Engineer: A helical proline sits at the heart of this site on the putative HAD-hydrolase yfnB from Lachnospiraceae.

The target sequence is: MCQLYQTSLGEDCTPIHDALRVCSILHERGYKVSIITNGRSTTQHSRLSHSELTPMISDLFISEELGCQKPKKEFFDAVFSKLQISVSKALVIGDSLTSDIIGGIQYGIDTCWFNPNGSDNTMSQAPTYEIKQLSELLSIL

The starting nanobody is: EVQLVESGGGLVQTGDSLRLSCAASGSTISIPLMAWFRQAPGKQRELVARVWRNGNLDYADFAKVRFTISRDTAKQTVYLQMSSLRPEDTAVYYCAVVASYRAYWGQGTQVTVSS

The two are predicted to dock like this:
């Protein structure tokens, strides 16, 4: 089973130890972790190259390189074309309701809203899961 | 904390082979992930190959045919066997290890492939 994971939570490494632990355990359970991000190619490659997550990431999908962005269908078409997996075997995890969660819902991917501050869901649609800490993924998956 | 010692780089000719090694020390538990990355002048650092604790392997597309990654768990050492080397393989090769939920990077070993 493969997973889609968005890590554009800024350059501060405050949650990085939790992310590393969770990704390591998920990989041992047979998951693969990829990053999907809206942004410029040079910025996003630089962010990943300076991140401790770099050795654990299978793929980096950047909107500028794909020529389309989340939440558009074309973005996810490109991602799944590269990954060669069924949509039913993927989970979109992200903090942005307007790109990650709505994009996943509209494409038919299970979604996990990362909501550490307990914000209200302002959309009519609900994510498949909602978490406040990345470690909660270990109970879901 | 983990310390990494890389070796095996050098100057070779097109078509030659090289074996890189990276020994990890300072960890008393099994290491979840060992990997090789490379960075050519003016380019971004890119994955070459990695090996997970459970034996799973991932290769970059350019490396799938010509390179082989392996690990020796007793020595906590990862190897990269590079075959049929080309000038475009010229880069600094970095060992990376994830242990104790931290990423550790070696200082790099230069591989130069002359035409």
């Amino acid at each position: 089973m493969c997973q889609l994971y968005q890590t554009s939570l800024g350059e501060d490494c405050t949650p990085i130890h939790d992310a590393l632990r969770v990704c390591s355990i998920l990989h041992e359970r047979g998951y693969k972790v990829s990053i999907i991000t809206n942004g410029r190619s040079t910025t996003q490659h630089s962010r990943l190259s300076h991140s401790e997550l770099t050795p654990m990431i299978s793929d980096l999908f950047i909107s500028e390189e794909l020529g389309c962005q989340k939440p558009k269908k074309e973005f996810f078409d490109a991602v799944f074309s590269k990954l060669q997996i069924s949509v039913s075997k993927a989970l979109v995890i992200g903090d942005s309701l307007t790109s990650d969660i709505i994009g996943g819902i509209q494409y038919g991917i299970d979604t996990c809203w990362f909501n550490p501050n307990g914000s209200d869901n302002t959309m009519s649609q609900a994510p498949t899961y909602e978490i406040k800490q990345l470690s909660e993924l270990l109970s879901i998956l | 904390e983990v310390q990494l010692v890389e070796s095996g780089g050098g100057l070779v000719q097109t078509g030659d082979s090289l074996r890189l090694s990276c020994a990890a020390s300072g960890s008393t538990i099994s290491i979840p992930l060992m990997a090789w990355f490379r960075q050519a002048p003016g380019k971004q650092r890119e994955l070459v190959a990695r090996v997970w604790r459970n034996g799973n392997l991932d290769y970059a597309d350019f490396a799938k045919v010509r390179f082989t990654i392996s690990r020796d768990t007793a020595k906590q050492t990862v190897y990269l066997q590079m075959s049929s080397l080309r000038p475009e393989d010229t880069a600094v090769y970095y060992c990376a290890v994830v242990a104790s939920y931290r990423a550790y990077w070696g200082q790099g070993t230069q591989v130069t492939v002359s035409s």

Analyst: That is target Pro55, numbering each chain sequentially rather than by an antibody scheme. All structures and binding effects here are computed, not measured.

Engineer: Binder Leu57, in CDR2, has no lasting target contact. Is replacing leucine 57 with isoleucine likely to gain or lose affinity?

Analyst: Neither; predicted affinity holds. Isoleucine also stays clear of the target, and the starting design stands.

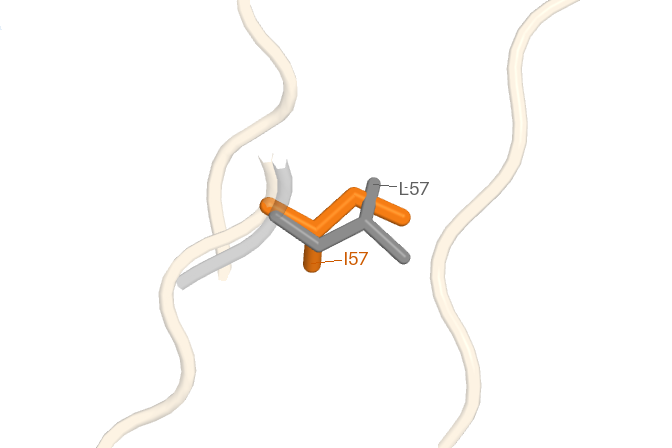
Leucine 57 to isoleucine, with the old side chain gray, the new orange, and no target residue (otherwise blue) near enough to draw. Only one of the repeated predictions is pictured each time, with dashes for its possible hydrogen bonds; the text counts only contacts that most of the models share.

Engineer: In CDR2, Arg53 forms a salt bridge with target Glu28. Does arginine 53 to proline make the binder less sticky?

Analyst: No, it is predicted to be stickier, so proline stays. The bridge disappears, along with hydrogen bonds to target His27 and Ser58. The contacts don't explain the gain, though proline may stiffen the loop.

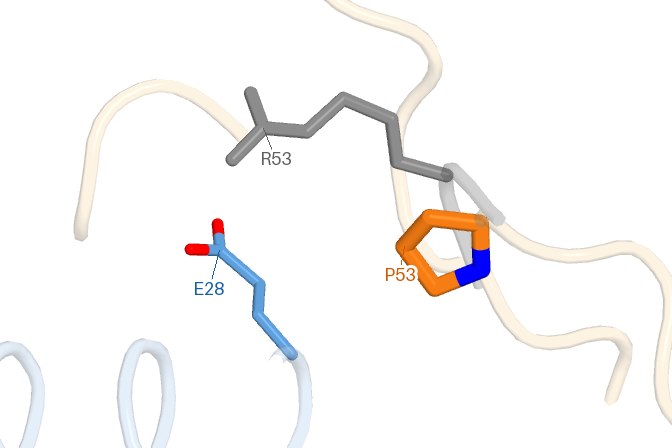
Arginine 53 to proline, with target Glu28.

Engineer: Nearby, binder Asn56 makes no consistent contact. Would binding be better or worse after asparagine 56 to aspartate?

Analyst: Better, as modelled, and it carries forward. Aspartate grazes target His27, while binder Tyr101 picks up target His17 and Leu20. A negative charge may suit the neighborhood of target His27 and Lys32.

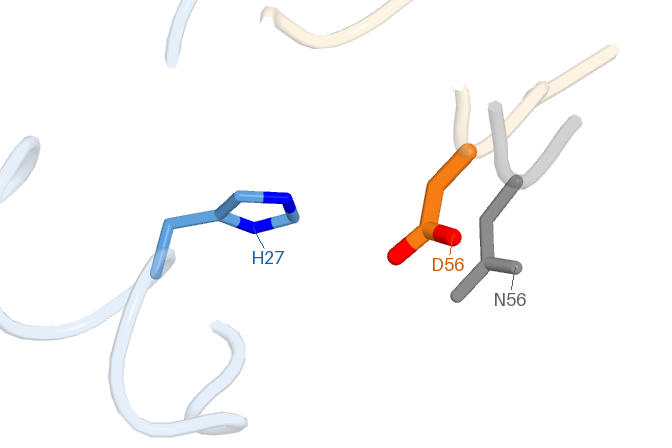
Asparagine 56 to aspartate, with target His27.

Engineer: Ala96, in CDR3, rests against target Pro55. Relative to the best design so far, would alanine 96 to asparagine raise or lower binding?

Analyst: Lower it sharply, by prediction. Asparagine still meets the proline, but binder Phe37 no longer does. A larger polar group probably disturbs this nonpolar cluster.

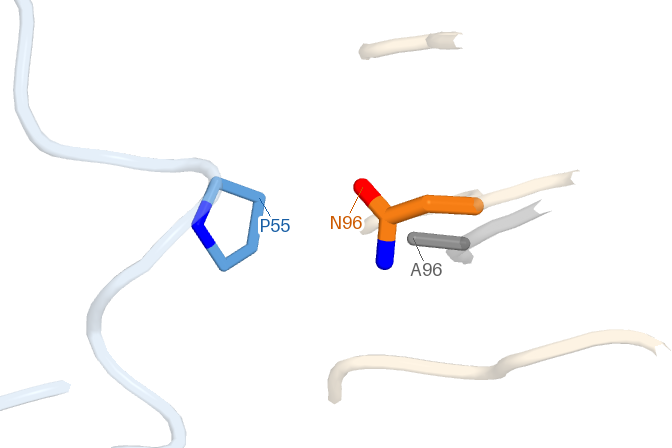
Alanine 96 to asparagine, with target Pro55.

Engineer: Binder Asp56 just brushes target His27. Does aspartate 56 to leucine give a poorer binder?

Analyst: Yes, a poorer one is predicted. Leucine finds no stable partner, and binder Tyr101 trades target His17 and Leu20 for Ile25. That fits a preference for negative charge here.

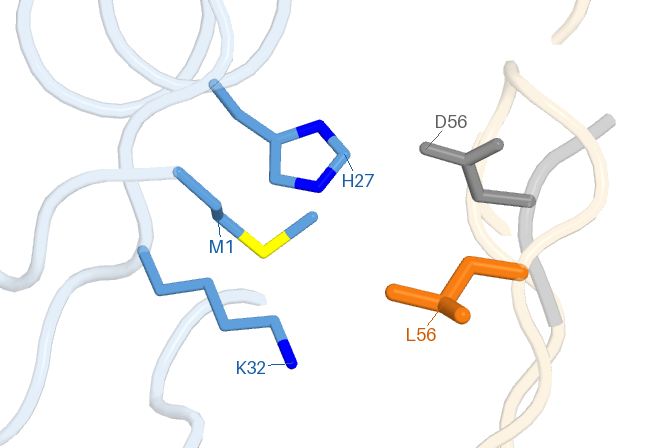
Aspartate 56 to leucine, with target Met1, His27 and Lys32.

Engineer: Trp52, in CDR2, lies against target His27 and Met56. Assess whether tryptophan 52 to glutamine gains or loses affinity.

Analyst: It is expected to lose a great deal. No reliable binding arrangement emerges; glutamine presumably cannot replace the ring's broad packing surface.

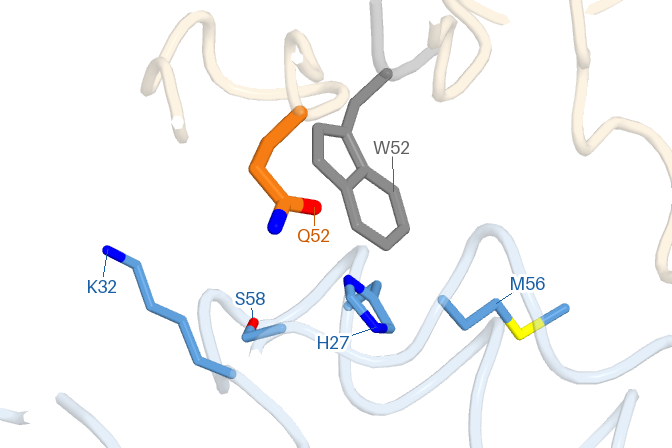
Tryptophan 52 to glutamine, with target His27, Lys32, Met56 and Ser58.

Engineer: CDR3's Ala103 touches target Glu52. With alanine 103 to asparagine, is the binder less sticky?

Analyst: Yes, far less in the prediction. Asparagine hydrogen-bonds to the target's Glu52 backbone and reaches Pro55, but binder Tyr101 loses target His17. The added bulk may cost more than the bond repays.

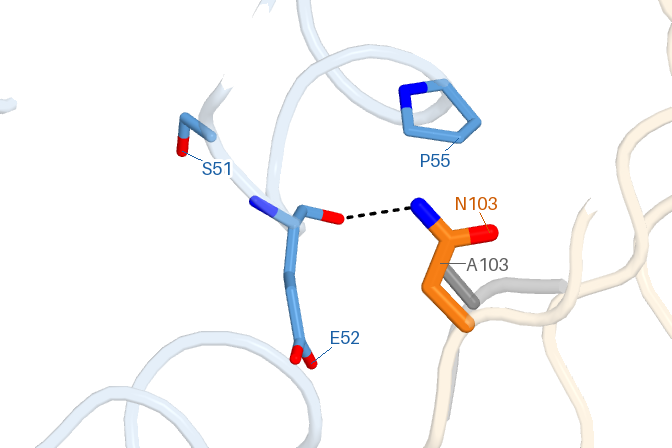
Alanine 103 to asparagine, with target Ser51, Glu52 and Pro55.

Engineer: Leu33, in CDR1, contacts target Pro55, and binder Ala103 contacts target Glu52. Is binding better or worse after leucine 33 to aspartate plus alanine 103 to serine?

Analyst: Much worse, as computed, with no dependable placement. Burying a charge against proline could be costly, but neither replacement can be blamed alone.

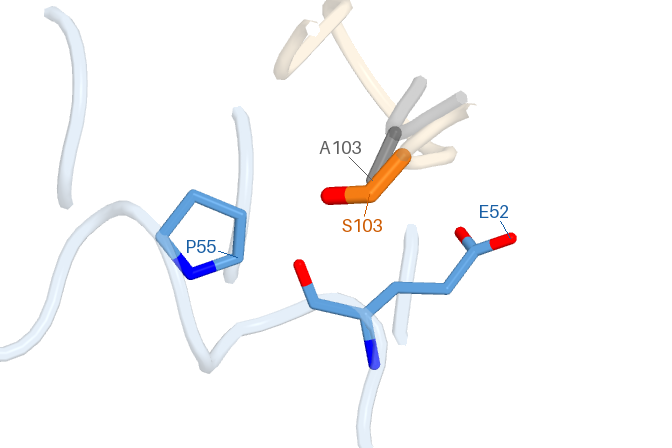
Alanine 103 to serine, laid onto the earlier design's pose, with target Glu52 and Pro55.

Engineer: Arg50, in CDR2, hydrogen-bonds to the target backbone at Pro55 and Ile57. Would arginine 50 to tyrosine raise or lower binding?

Analyst: Lower it greatly, the predictions say, leaving the complex uncertain. A rigid ring probably cannot reproduce arginine's reach to both backbone carbonyls.

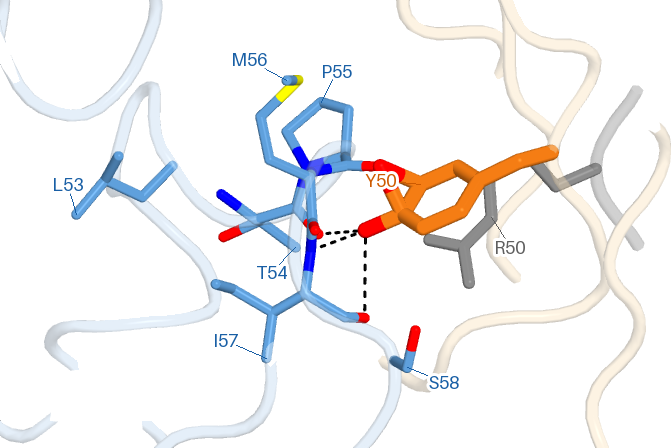
Arginine 50 to tyrosine, with target Leu53 through Ser58.

Engineer: Back to binder Ala103, against target Glu52. Is alanine 103 to isoleucine poorer than the best design so far?

Analyst: Yes, predicted to be far poorer, with no convincing fit. Polar and nonpolar replacements both suffer here, suggesting that size is the problem.

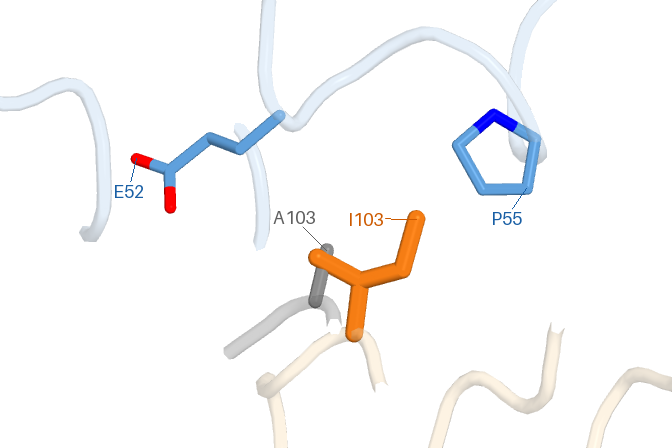
Alanine 103 to isoleucine, with target Glu52 and Pro55.

Engineer: Binder Arg50 bonds to target Pro55 and Ile57, and binder Ala96 touches that proline. Does arginine 50 to tyrosine with alanine 96 to leucine gain or lose affinity?

Analyst: A large loss is expected, and the pose is unresolved. The tyrosine is already damaging alone, so this shows only that leucine doesn't rescue it.

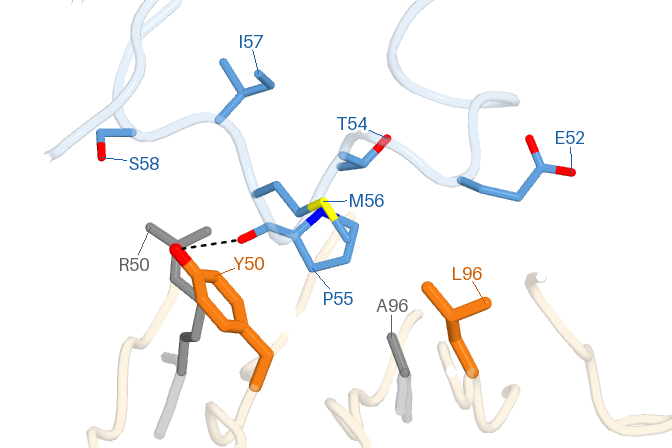
Arginine 50 to tyrosine and alanine 96 to leucine, with target Glu52 and Thr54 through Ser58.

Engineer: Ile31, in CDR1, has no regular target partner. Does isoleucine 31 to tyrosine make the design less sticky?

Analyst: Yes, less sticky as modelled. Tyrosine finds no partner either, so the contacts leave this unexplained.

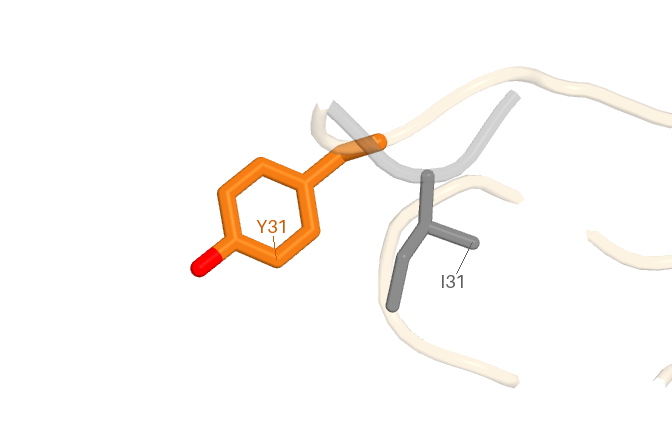
Isoleucine 31 to tyrosine, with no target residue close enough to draw.

Engineer: CDR3's Arg102 skims target Leu20. Would it bind better or worse after arginine 102 to serine?

Analyst: Neither; predicted binding is similar, and arginine stays. Serine only brushes target His17 and Leu20, so this side chain seems to contribute little in this design.

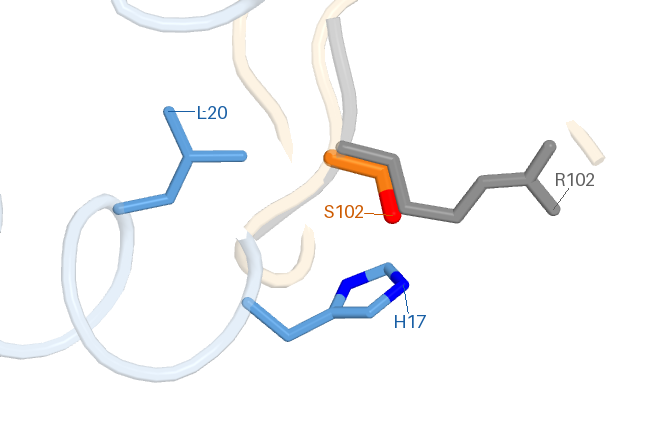
Arginine 102 to serine, with target His17 and Leu20.

Engineer: Given binder Arg50's bonds to the target backbone at Pro55 and Ile57, would arginine 50 to histidine raise or lower binding?

Analyst: It is expected to lower it. Histidine keeps the Pro55 bond but loses the one to Ile57, probably being too short to span both. Binder Tyr101 also loses some packing.

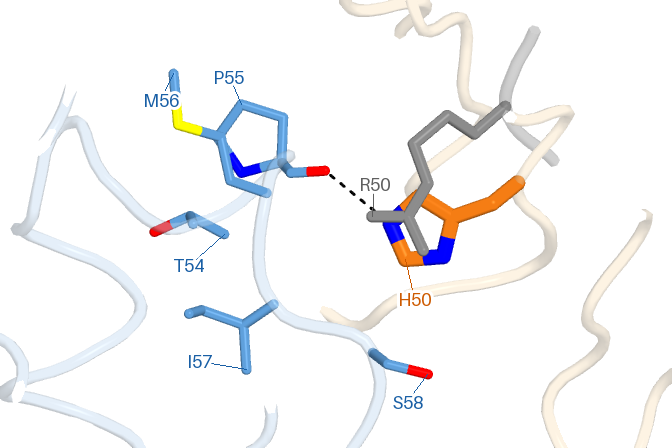
Arginine 50 to histidine, with target Thr54 through Ser58.

Engineer: Neither Pro32 in CDR1 nor Leu57 in CDR2 holds a target contact. Is proline 32 to glutamine with leucine 57 to isoleucine a poorer binder?

Analyst: No, a better one by prediction, and both are kept. Glutamine meets target Ser24, binder Leu33 regains target Met56, and binder Arg50 bonds again to target Ser58. Glutamine is the likelier cause, since isoleucine remains out of contact and is neutral alone in the starting design.

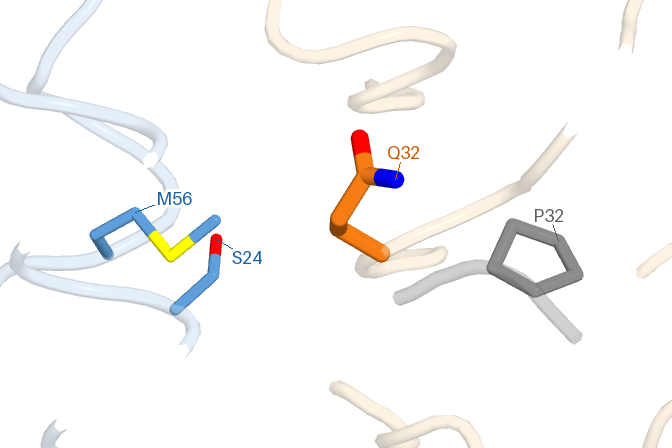
Proline 32 to glutamine, with target Ser24 and Met56.

Engineer: Binder Ala103 now both touches target Glu52 and hydrogen-bonds to it through its own backbone. Does alanine 103 to glycine gain or lose affinity?

Analyst: It gains predicted affinity and becomes the best design so far. The backbone bond survives, binder Arg102 reaches target Ile16, and binder Trp105 bonds to the target's Ser51 backbone. Removing the methyl may let the loop settle closer.

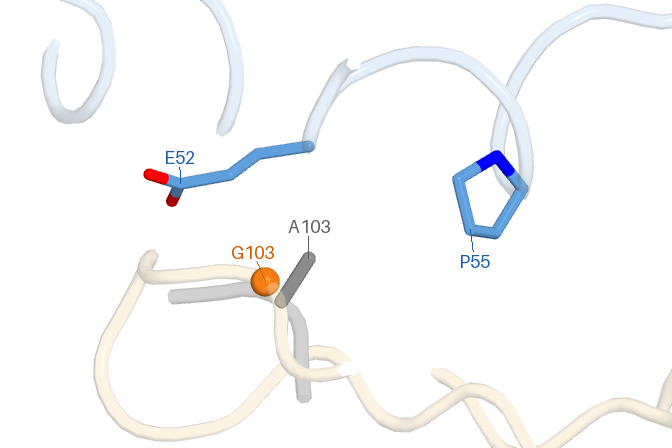
Alanine 103 to glycine, with target Glu52 and Pro55.

Engineer: Binder Arg50 bonds to target Pro55, Ile57 and Ser58, while CDR3's Tyr101 lies across target His17, Leu20 and Arg21. Is the design less sticky with arginine 50 to lysine and tyrosine 101 to phenylalanine?

Analyst: No, about equally sticky as computed, so neither is adopted. Lysine keeps both backbone bonds but drops Ser58, and phenylalanine covers the same residues as tyrosine. The pair apparently preserves the essential chemistry.

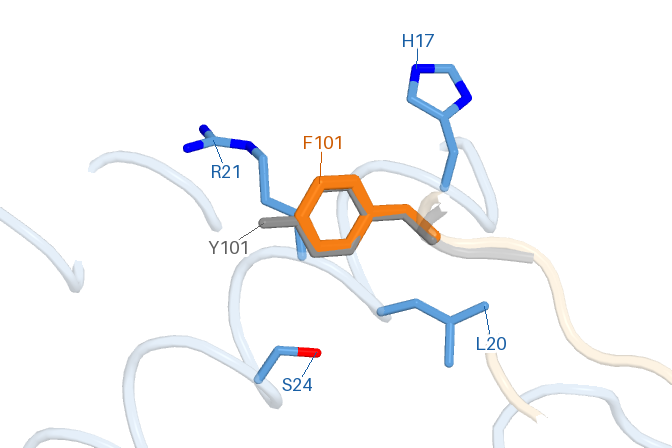
Tyrosine 101 to phenylalanine, with target His17, Leu20, Arg21 and Ser24.

Engineer: Binder Gly103 holds target Glu52 through its backbone alone. Would it bind better or worse after glycine 103 to serine?

Analyst: Worse, according to the prediction. Serine adds a hydrogen bond and local packing, but the binder's contacts with target Ile16 and Ser51 vanish. Even a small side chain may prop the loop away.

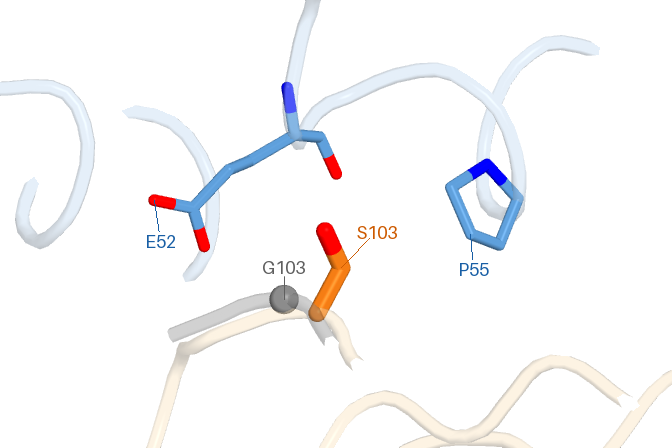
Glycine 103 to serine, with target Glu52 and Pro55.

Engineer: Which design is best overall?

Analyst: The one carrying Gln32, Pro53, Asp56, Ile57 and Gly103. It is predicted to bind far better than the start, with a confidently modelled interface.

Its sequence is: EVQLVESGGGLVQTGDSLRLSCAASGSTISIQLMAWFRQAPGKQRELVARVWPNGDIDYADFAKVRFTISRDTAKQTVYLQMSSLRPEDTAVYYCAVVASYRGYWGQGTQVTVSS

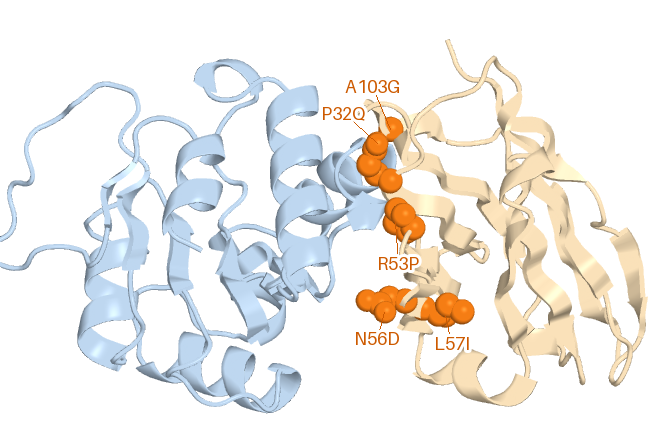
The final complex, with the target pale blue, the binder pale orange, and side chains differing from the start as orange spheres.

Engineer: What does this target want from a binder?

Analyst: The predictions favor a nonpolar cradle around target Thr54, Pro55 and Met56, built from binder Leu33, Ala96 and Val98 plus framework Phe37 and Trp105. Beside it, they favor a long, positive hydrogen-bond donor at binder position 50, tryptophan at 52, and an aromatic ring at 101 against the target helix. At the rim, binder Asp56 suits target His27, binder Gln32 probably helps at target Ser24, and binder Pro53 helps without a lasting contact. Position 103 does best as glycine.

They disfavor bulk at binder position 103, even when it adds hydrogen bonds, as well as rings at 50, glutamine at 52, leucine at 56, tyrosine at 31, and polar intrusions into the cradle such as asparagine at 96.